Substitutions in a minibinder against an Oscillatoriales polynucleotide kinase 3 phosphatase family protein

The binder covered a surface made up of the target's N-terminus, the end of a helix, a proline-containing loop and a hairpin bearing aromatic and acidic side chains. The target was a polynucleotide kinase 3 phosphatase family protein from Oscillatoriales, and the binder had 65 residues and three helices.

Target sequence: MYKVLLVDGMGTLTTTLSGQPFSQHPQDLQPLPGVSEAIAYFYRSGWIIIALVNDDQINHPSTPQSLDSAKQEKVSILRLFPAISKIYFSDWTGEYCWSVEFNFEVENKVQIIQTEYQRSDFINLSRLDKTQFDSFRKPEAGMLRLALLELPDDLEEVWMISHYAVDREAAIAAKVNFCPTTTWLKRYKEF

Starting binder: MKKRFLTSEQRKKVVKEVEEIFAAGNLSEKELLEKIKKKFADNPSALWYAYHFFFIEFYEEYLEE

In silico complex, binder last:
Amino acid sequence: MYKVLLVDGMGTLTTTLSGQPFSQHPQDLQPLPGVSEAIAYFYRSGWIIIALVNDDQINHPSTPQSLDSAKQEKVSILRLFPAISKIYFSDWTGEYCWSVEFNFEVENKVQIIQTEYQRSDFINLSRLDKTQFDSFRKPEAGMLRLALLELPDDLEEVWMISHYAVDREAAIAAKVNFCPTTTWLKRYKEF
Amino acid sequence: MKKRFLTSEQRKKVVKEVEEIFAAGNLSEKELLEKIKKKFADNPSALWYAYHFFFIEFYEEYLEE
């Protein structure tokens, strides 16, 4: 059986070094107090750890952030928390999602694997005719469903950790347990 | 094709076995990696996860920033 921890990025894993509500550049990040210890505890307890992030600056109609800059930021999160298996992030429209993950090699080299997902491709992949695949942008559950689809079928426990209502709503829609970040940081050893 | 995942119990077992290798003391990183490779040679999924744990434990020494 498999245990899965899904975590939000900003406000759950990290805060900015600049003091702004979002990163000003890909390295404008630091761990929130206590998060590194909580992540290490879950990793050593055998949990798969995945980050799911709404990145609303990508394809934003007014002030778009470059996709390359957004990918570099997610790689910075992986470097801060190497126990995270994969980070998924969505754009403003919810039509696109990307993932980044480390590919570990013994030869002093760690490669980054990047994958792009488009919502419409999932409709085209299903012969059983489902409703439109959910938007990748939370509060819709598309990004959570994508992450779960790429995991083994026999999940024992799945928990979403975040401080935002949109993440709680996405967790409810995906039938995933939800714990607020502050509660999680105080009580993670009771999981 | 999905990756072969280890269960939560298998992951905990791999971590414990790798920690026992670390506890042997006075081994170089090269010697530790050789013991890990030998220990898990017959189980590619466990070997991959053991390398992941090794990377996390040696993160500051292994990655250039």
């Amino acid at each position: 059986m498999y245990k899965v921890l899904l975590v939000d990025g900003m406000g759950t894993l990290t805060t900015t070094l600049s003091g702004q509500p979002f990163s000003q550049h890909p390295q404008d990040l630091q761990p929130l107090p206590g998060v590194s210890e909580a992540i290490a505890y879950f990793y050593r307890s055998g949990w798969i750890i995945i980050a799911l992030v709404n990145d609303d600056q990508i394809n934003h109609p007014s002030t778009p952030q470059s996709l390359d800059s957004a990918k570099q930021e997610k790689v910075s999160i992986l470097r801060l928390f190497p126990a995270i298996s994969k980070i998924y992030f969505s754009d403003w429209t919810g039509e696109y999602c990307w993932s980044v993950e480390f590919n570990f090699e013994v030869e002093n080299k760690v490669q980054i694997i990047q994958t792009e997902y488009q919502r419409s491709d999932f409709i085209n992949l299903s012969r059983l005719d489902k409703t439109q695949f959910d938007s990748f942008r939370k509060p819709e559950a598309g990004m959570l469903r994508l992450a779960l689809l790429e995991l083994p079928d026999d999940l024992e426990e799945v928990w979403m950790i975040s401080h935002y209502a949109v993440d709680r709503e996405a967790a409810i829609a995906a039938k995933v347990n939800f714990c607020p970040t502050t509660t999680w940081l105080k009580r993670y050893k009771e999981f | 094709m999905k990756k072969r995942f280890l269960t939560s119990e298998q992951r905990k077992k791999v971590v414990k076995e790798v920690e026992e290798i670390f506890a042997a003391g006075n081994l170089s990183e090269k010697e530790l990696l050789e013991k890990i490779k030998k220990k898990f040679a017959d189980n590619p999924s466990a070997l991959w996860y053991a390398y992941h744990f090794f990377f996390i434990e040696f993160y500051e020494e292994y990655l250039e920033e």

All structures and effects on binding here were computed, so they are plausible guesses rather than measurements. A script chose the substitutions, and each mutant was compared with its parent, the best design up to that point.

The first mutant was Y51W/F55Y/E57R, all in binder helix 3. On the target, the old tyrosine had touched V106, the phenylalanine P82, F102, F104 and V110, and the glutamate R44. The combination appeared to impair predicted binding. W51 shifted to target F104, E105 and E107, and Y55 kept the old ring's neighbours. R57 lost the salt bridge to target R44, though its share of the cost was not isolated.

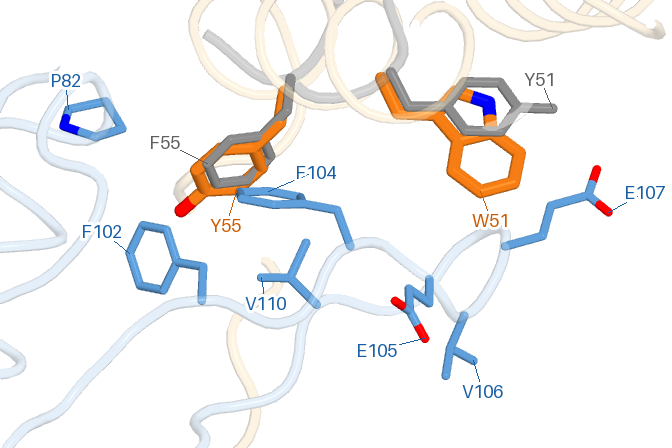
F55Y and Y51W near target P82, F102, F104 and V106, with old side chains gray, new ones orange and target residues blue. Only one of the repeated predictions is pictured each time, with dashes for its possible hydrogen bonds; only those that persist from model to model count as bonds in the text.

Y51R alone replaced the tyrosine resting on target V106. After this substitution, the binder was predicted to hold the target more tightly than the parent did, and it became the new parent. R51 lay against target F104 and hydrogen-bonded to the backbone of F104 and V106. A long hydrogen-bond donor probably suited the loop's exposed carbonyls.

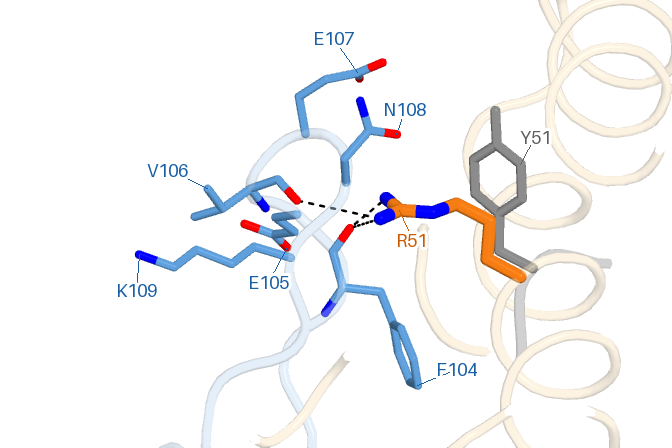
Y51R beside the target loop from F104 to K109.

R11K/F55N/I56V changed an arginine touching target G46 and I48, the ring amid target P82, F102, F104 and V110, and an isoleucine against target Y43, P82 and A83. Predicted affinity sank far below the parent's. K11 lost target I48, V56 kept its partners, and N55 reached only target F104. Putting a small polar group in that hydrophobic patch was a likely cost.

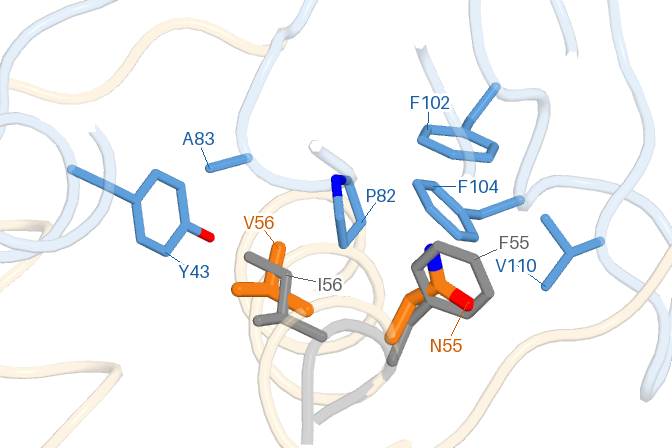
F55N and I56V with target Y43, P82, A83, F102, F104 and V110.

S8P/I56V paired the same valine with a change in helix 1, where the serine had hydrogen-bonded to the backbone of target M1, K3 and G46. In terms of predicted binding, the mutant was impaired. P8 touched only target G46, while V56 retained the isoleucine's neighbours. Proline has neither a hydroxyl nor an amide hydrogen, which may have mattered in this parent, but the two effects were not separated.

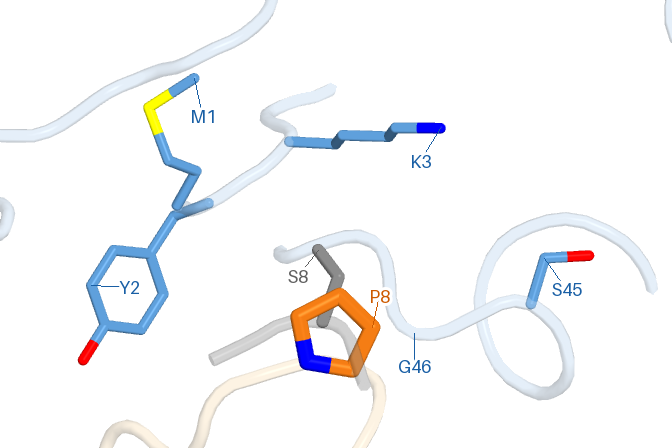
S8P with target M1, K3 and G46.

L6V/S8A/Y62F altered that serine, a loop leucine grazing target Y2, and a loop tyrosine contacting target N108 and V110. The set appeared to impair modelled binding severely. V6 still grazed target Y2, A8 made none of the serine's hydrogen bonds, and F62 lost target N108 and a backbone bond to V110. Loosening both ends of the interface together may explain the size of the drop.

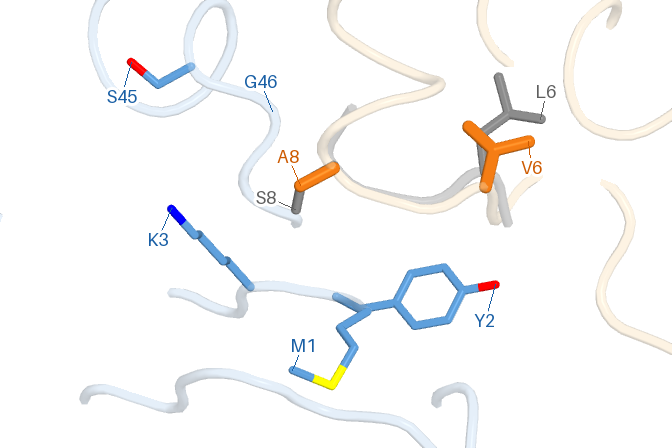
S8A and L6V near target M1, Y2, K3 and G46.

In F5L/R11M/K37L, the old loop phenylalanine had touched target Y2, I48, L151 and P152, the arginine target G46 and I48, and the helix 2 lysine target E107 and N108. Afterwards the binder was expected to hold on more loosely than the parent. L5 kept only target L151 and P152, M11 only G46, and L37 made no lasting contact. The missing ring and the lysine's lost salt bridge were both plausible causes.

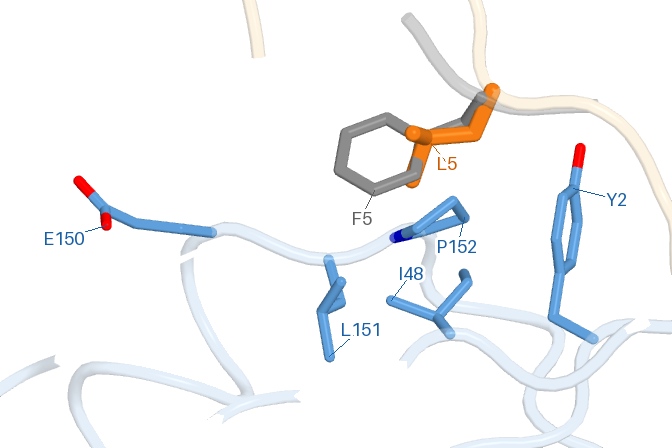
F5L with target Y2, I48, L151 and P152.

F5Y/R11M/S45A changed the same phenylalanine and arginine, along with a helix 3 serine that had no stable target partner. Computed affinity rose above the parent's, and all three were carried forward. Y5 kept the phenylalanine's contacts, M11 lay against target G46 and W47, and A45 stayed off the target. The retained ring and alanine's preference for helices may have helped, but the contacts did not single out a cause.

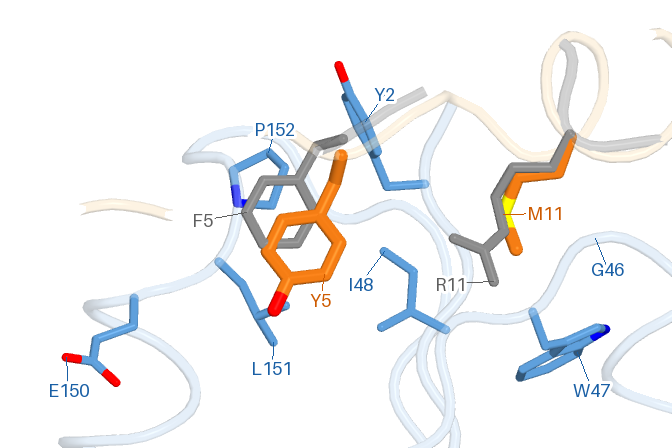
F5Y and R11M with target Y2, G46, W47, I48, L151 and P152.

V15I/W48M/F54V replaced a helix 1 valine skimming target R44 and, in helix 3, a tryptophan on target F104 and a phenylalanine outside the interface. Predicted binding was improved, and this mutant became the parent. I15 settled against target Y43 and R44, M48 met target E105, and V54 remained out of contact. Isoleucine's extra carbon may have filled a gap beside the target helix.

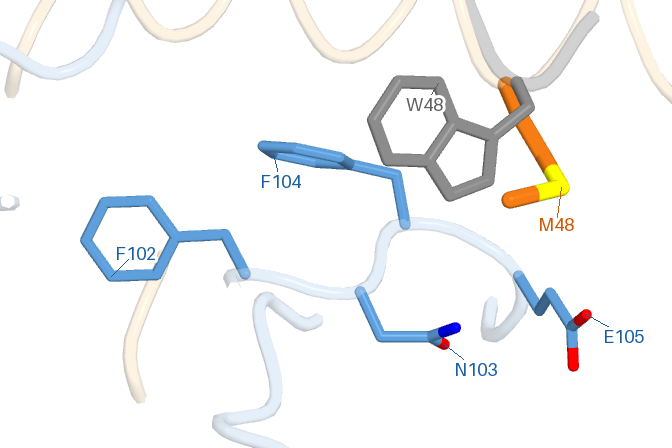
W48M with target F102, N103, F104 and E105.

L6Y/R51N/I56F changed the leucine near target Y2, the arginine now bonded to the backbone of target F104 and E105, and the isoleucine on target Y43, P82 and A83. It appeared to weaken predicted binding greatly. Y6 made only glancing contact, N51 kept just the bond to target F104, and F56 extended to target A40. Asparagine was probably too short to span the loop, and phenylalanine may have crowded its site.

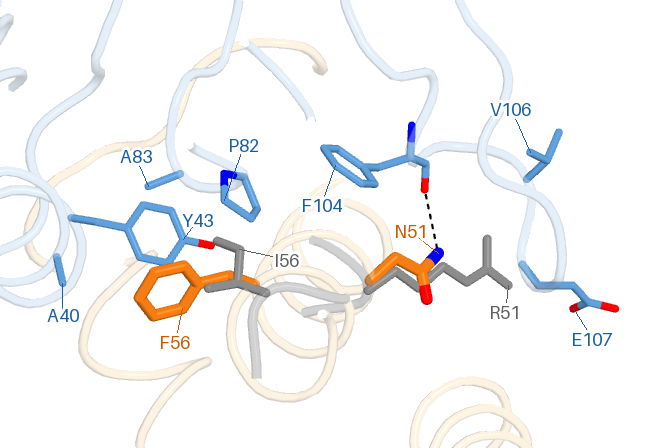
I56F and R51N with target A40, Y43, P82, F104 and E107.

I15V/F55L/Y59S shrank the isoleucine on target Y43 and R44, the ring in the hydrophobic patch, and a loop tyrosine on target R79 and P82. After these substitutions, the modelled grip was looser than the parent's. V15 only brushed target R44, L55 lost target V110, and S59 had no consistent partner. Each side chain covered less of the target, so any could have contributed.

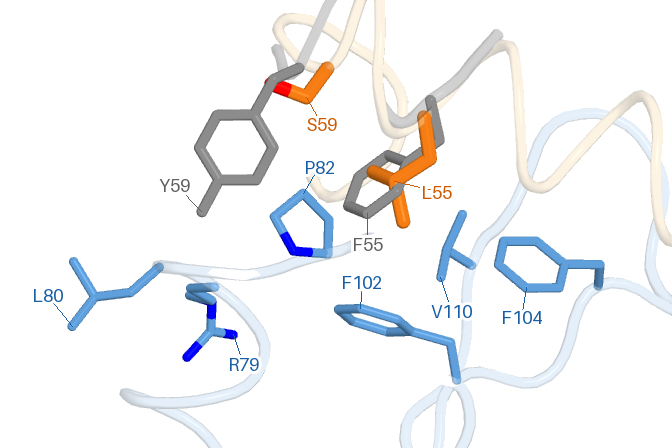
F55L and Y59S with target R79, P82, F102, F104 and V110.

I15W/L33V/E64I replaced that same isoleucine, a helix 2 leucine just reaching target N108, and an unengaged glutamate in the C-terminal strand. Predicted affinity fell below the parent's. W15 still touched target Y43 and R44, V33 had no stable contact, and I64 gained target R79 and I112. These contacts did not readily explain the decline, though tryptophan may have been too bulky.

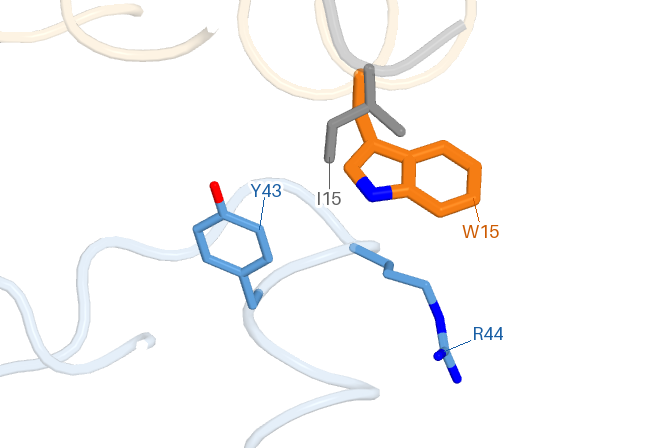
I15W with target Y43 and R44.

M11S/H52S removed the methionine on target G46 and I48 and a helix 3 histidine that bonded to the target P82 backbone and touched A83 and F104. Binding was computed to be essentially unchanged, and the parent was kept. S11 scarcely reached target G46, and S52 retained only target F104. The lost contacts apparently contributed little on balance.

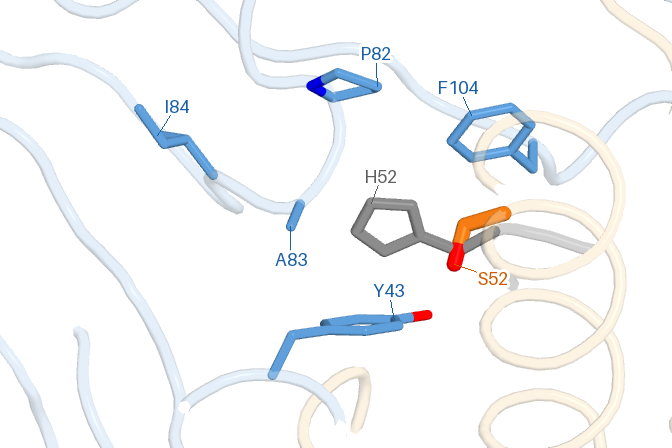
H52S with target P82, A83 and F104.

E64Y replaced the strand glutamate, which had no lasting target contact. It appeared to have no effect on predicted binding and was not kept. Y64 hydrogen-bonded to target R79 and leaned on R79 and F102, suggesting that extra contact at this edge was worth little.

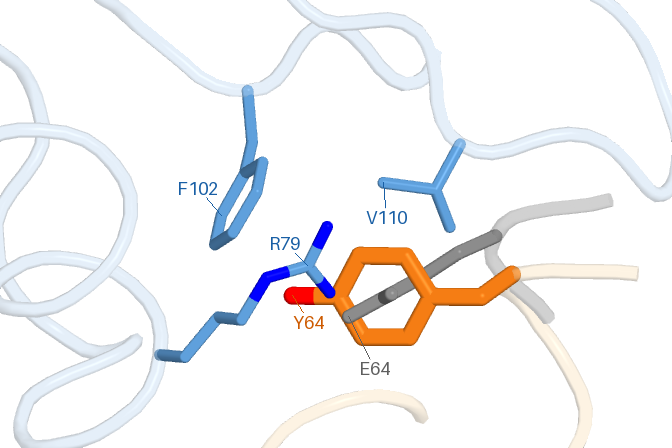
E64Y with target R79, F102 and V110.

Y49N/F55Y changed a helix 3 tyrosine on target Y43 and the phenylalanine amid target P82, F102, F104 and V110. The resulting binder was predicted to hold on more tightly than the parent, and replaced it. N49 hardly reached target Y43, Y55 kept the whole patch, and binder R4 gained a salt bridge to target E101. The local contacts did not explain the gain, but the result suggested that the first mutant had suffered from Y51W or E57R.

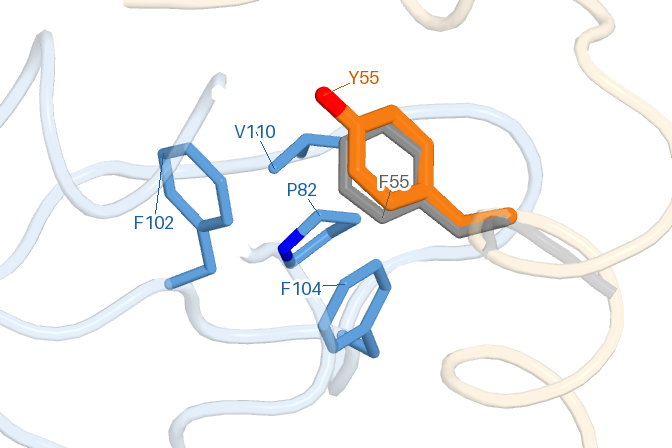
F55Y with target P82, F102, F104 and V110.

K12I replaced a helix 1 lysine lying against target S45. Expected affinity stayed about level with the parent's, so the lysine remained. I12 touched the same serine, a contact that presumably needed no charge.

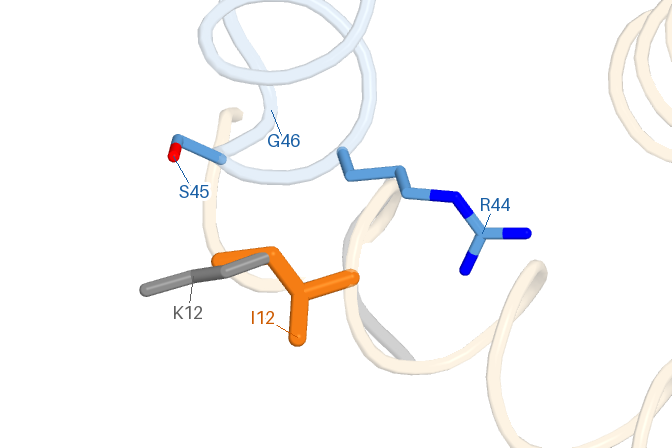
K12I with target R44, S45 and G46.

S8P was then tried alone, where the serine now shared a backbone hydrogen bond with target M1 and touched K3 and G46. Modelled binding was about unchanged, and the parent stood. P8 lost the bond but kept target K3 and G46. This parent already lacked the serine's other hydrogen bonds, so there may have been less to lose than in S8P/I56V.

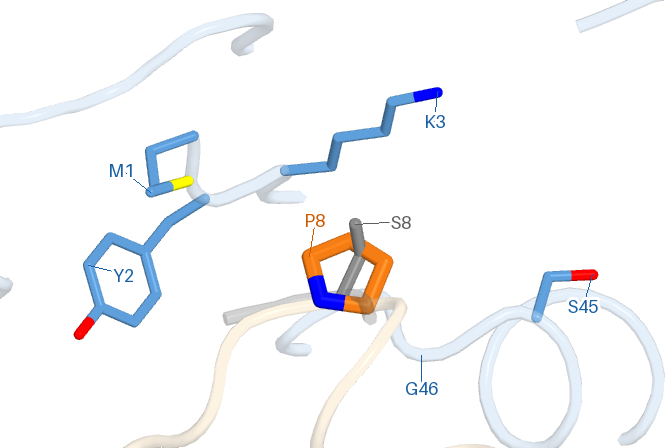
S8P beside target M1, K3 and G46.

E57L removed the glutamate salt-bridged to target R44. It appeared to leave predicted binding much as it was, and was not adopted. L57 had no stable partner, while binder K2 paired with target D153 and binder Y59 regained target R79. The original bridge was probably dispensable, or its loss was offset.

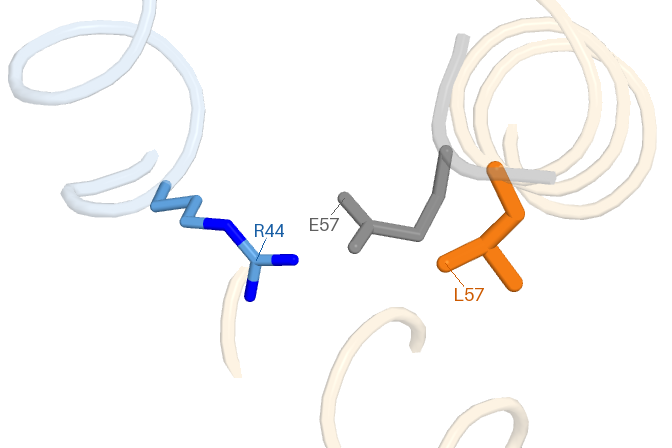
E57L with target R44.

K13E/I56V/E64W changed a helix 1 lysine off the interface, the isoleucine on target Y43, P82 and A83, and a glutamate now paired with target R79. The binder was predicted to hold on about as tightly as the parent, which was retained. E13 stayed out of contact, V56 kept its neighbours, and W64 lay against target F104, N108, K109 and V110. Valine seemed tolerable here, although the tryptophan could have masked a cost.

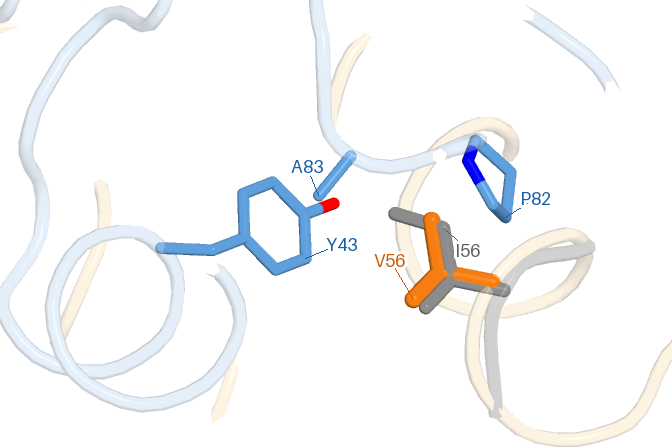
I56V with target Y43, P82 and A83.

The best design overall was the Y49N/F55Y mutant, predicted to bind far better than the start, with a confidently modelled interface. In full, it carried F5Y/R11M/V15I/S45A/W48M/Y49N/Y51R/F54V/F55Y.

Final binder: MKKRYLTSEQMKKVIKEVEEIFAAGNLSEKELLEKIKKKFADNPAALMNARHFVYIEFYEEYLEE

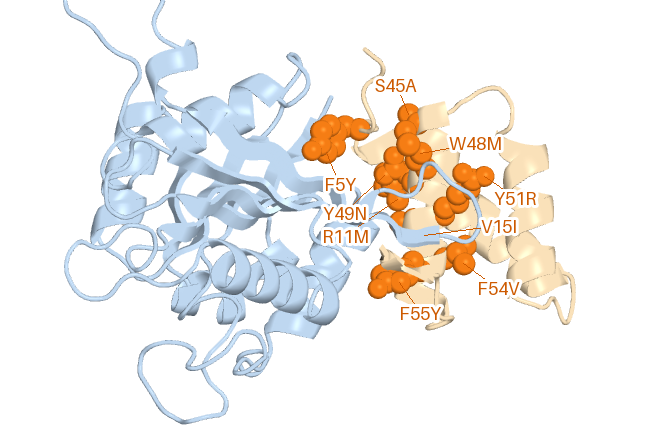
The final complex, with the target pale blue, the binder pale orange and side chains that differ from the start as orange spheres.

The predictions favored an interface carried by binder helix 3. Arginine at 51, bonding to the backbone of the target loop around F104, was the only gain traced to a single substitution. Combined mutants pointed to an aromatic ring at 55 against target P82, F102, F104 and V110, and a branched aliphatic residue, most safely isoleucine, at 56 against target Y43, P82 and A83. They also favored an aromatic ring at binder position 5 near target I48, L151 and P152, and isoleucine at 15 beside target Y43.

Binder positions 11, 12, 52, 57 and 64 each accepted some change, and added contacts at 64 brought no predicted gain. The predictions disfavored mutants with tryptophan or asparagine at 51, smaller non-aromatic residues at 5 or 55, bulky rings at 15 or 56, or hydrogen bonds lost at 8 and 62 together, although each of these came with other substitutions.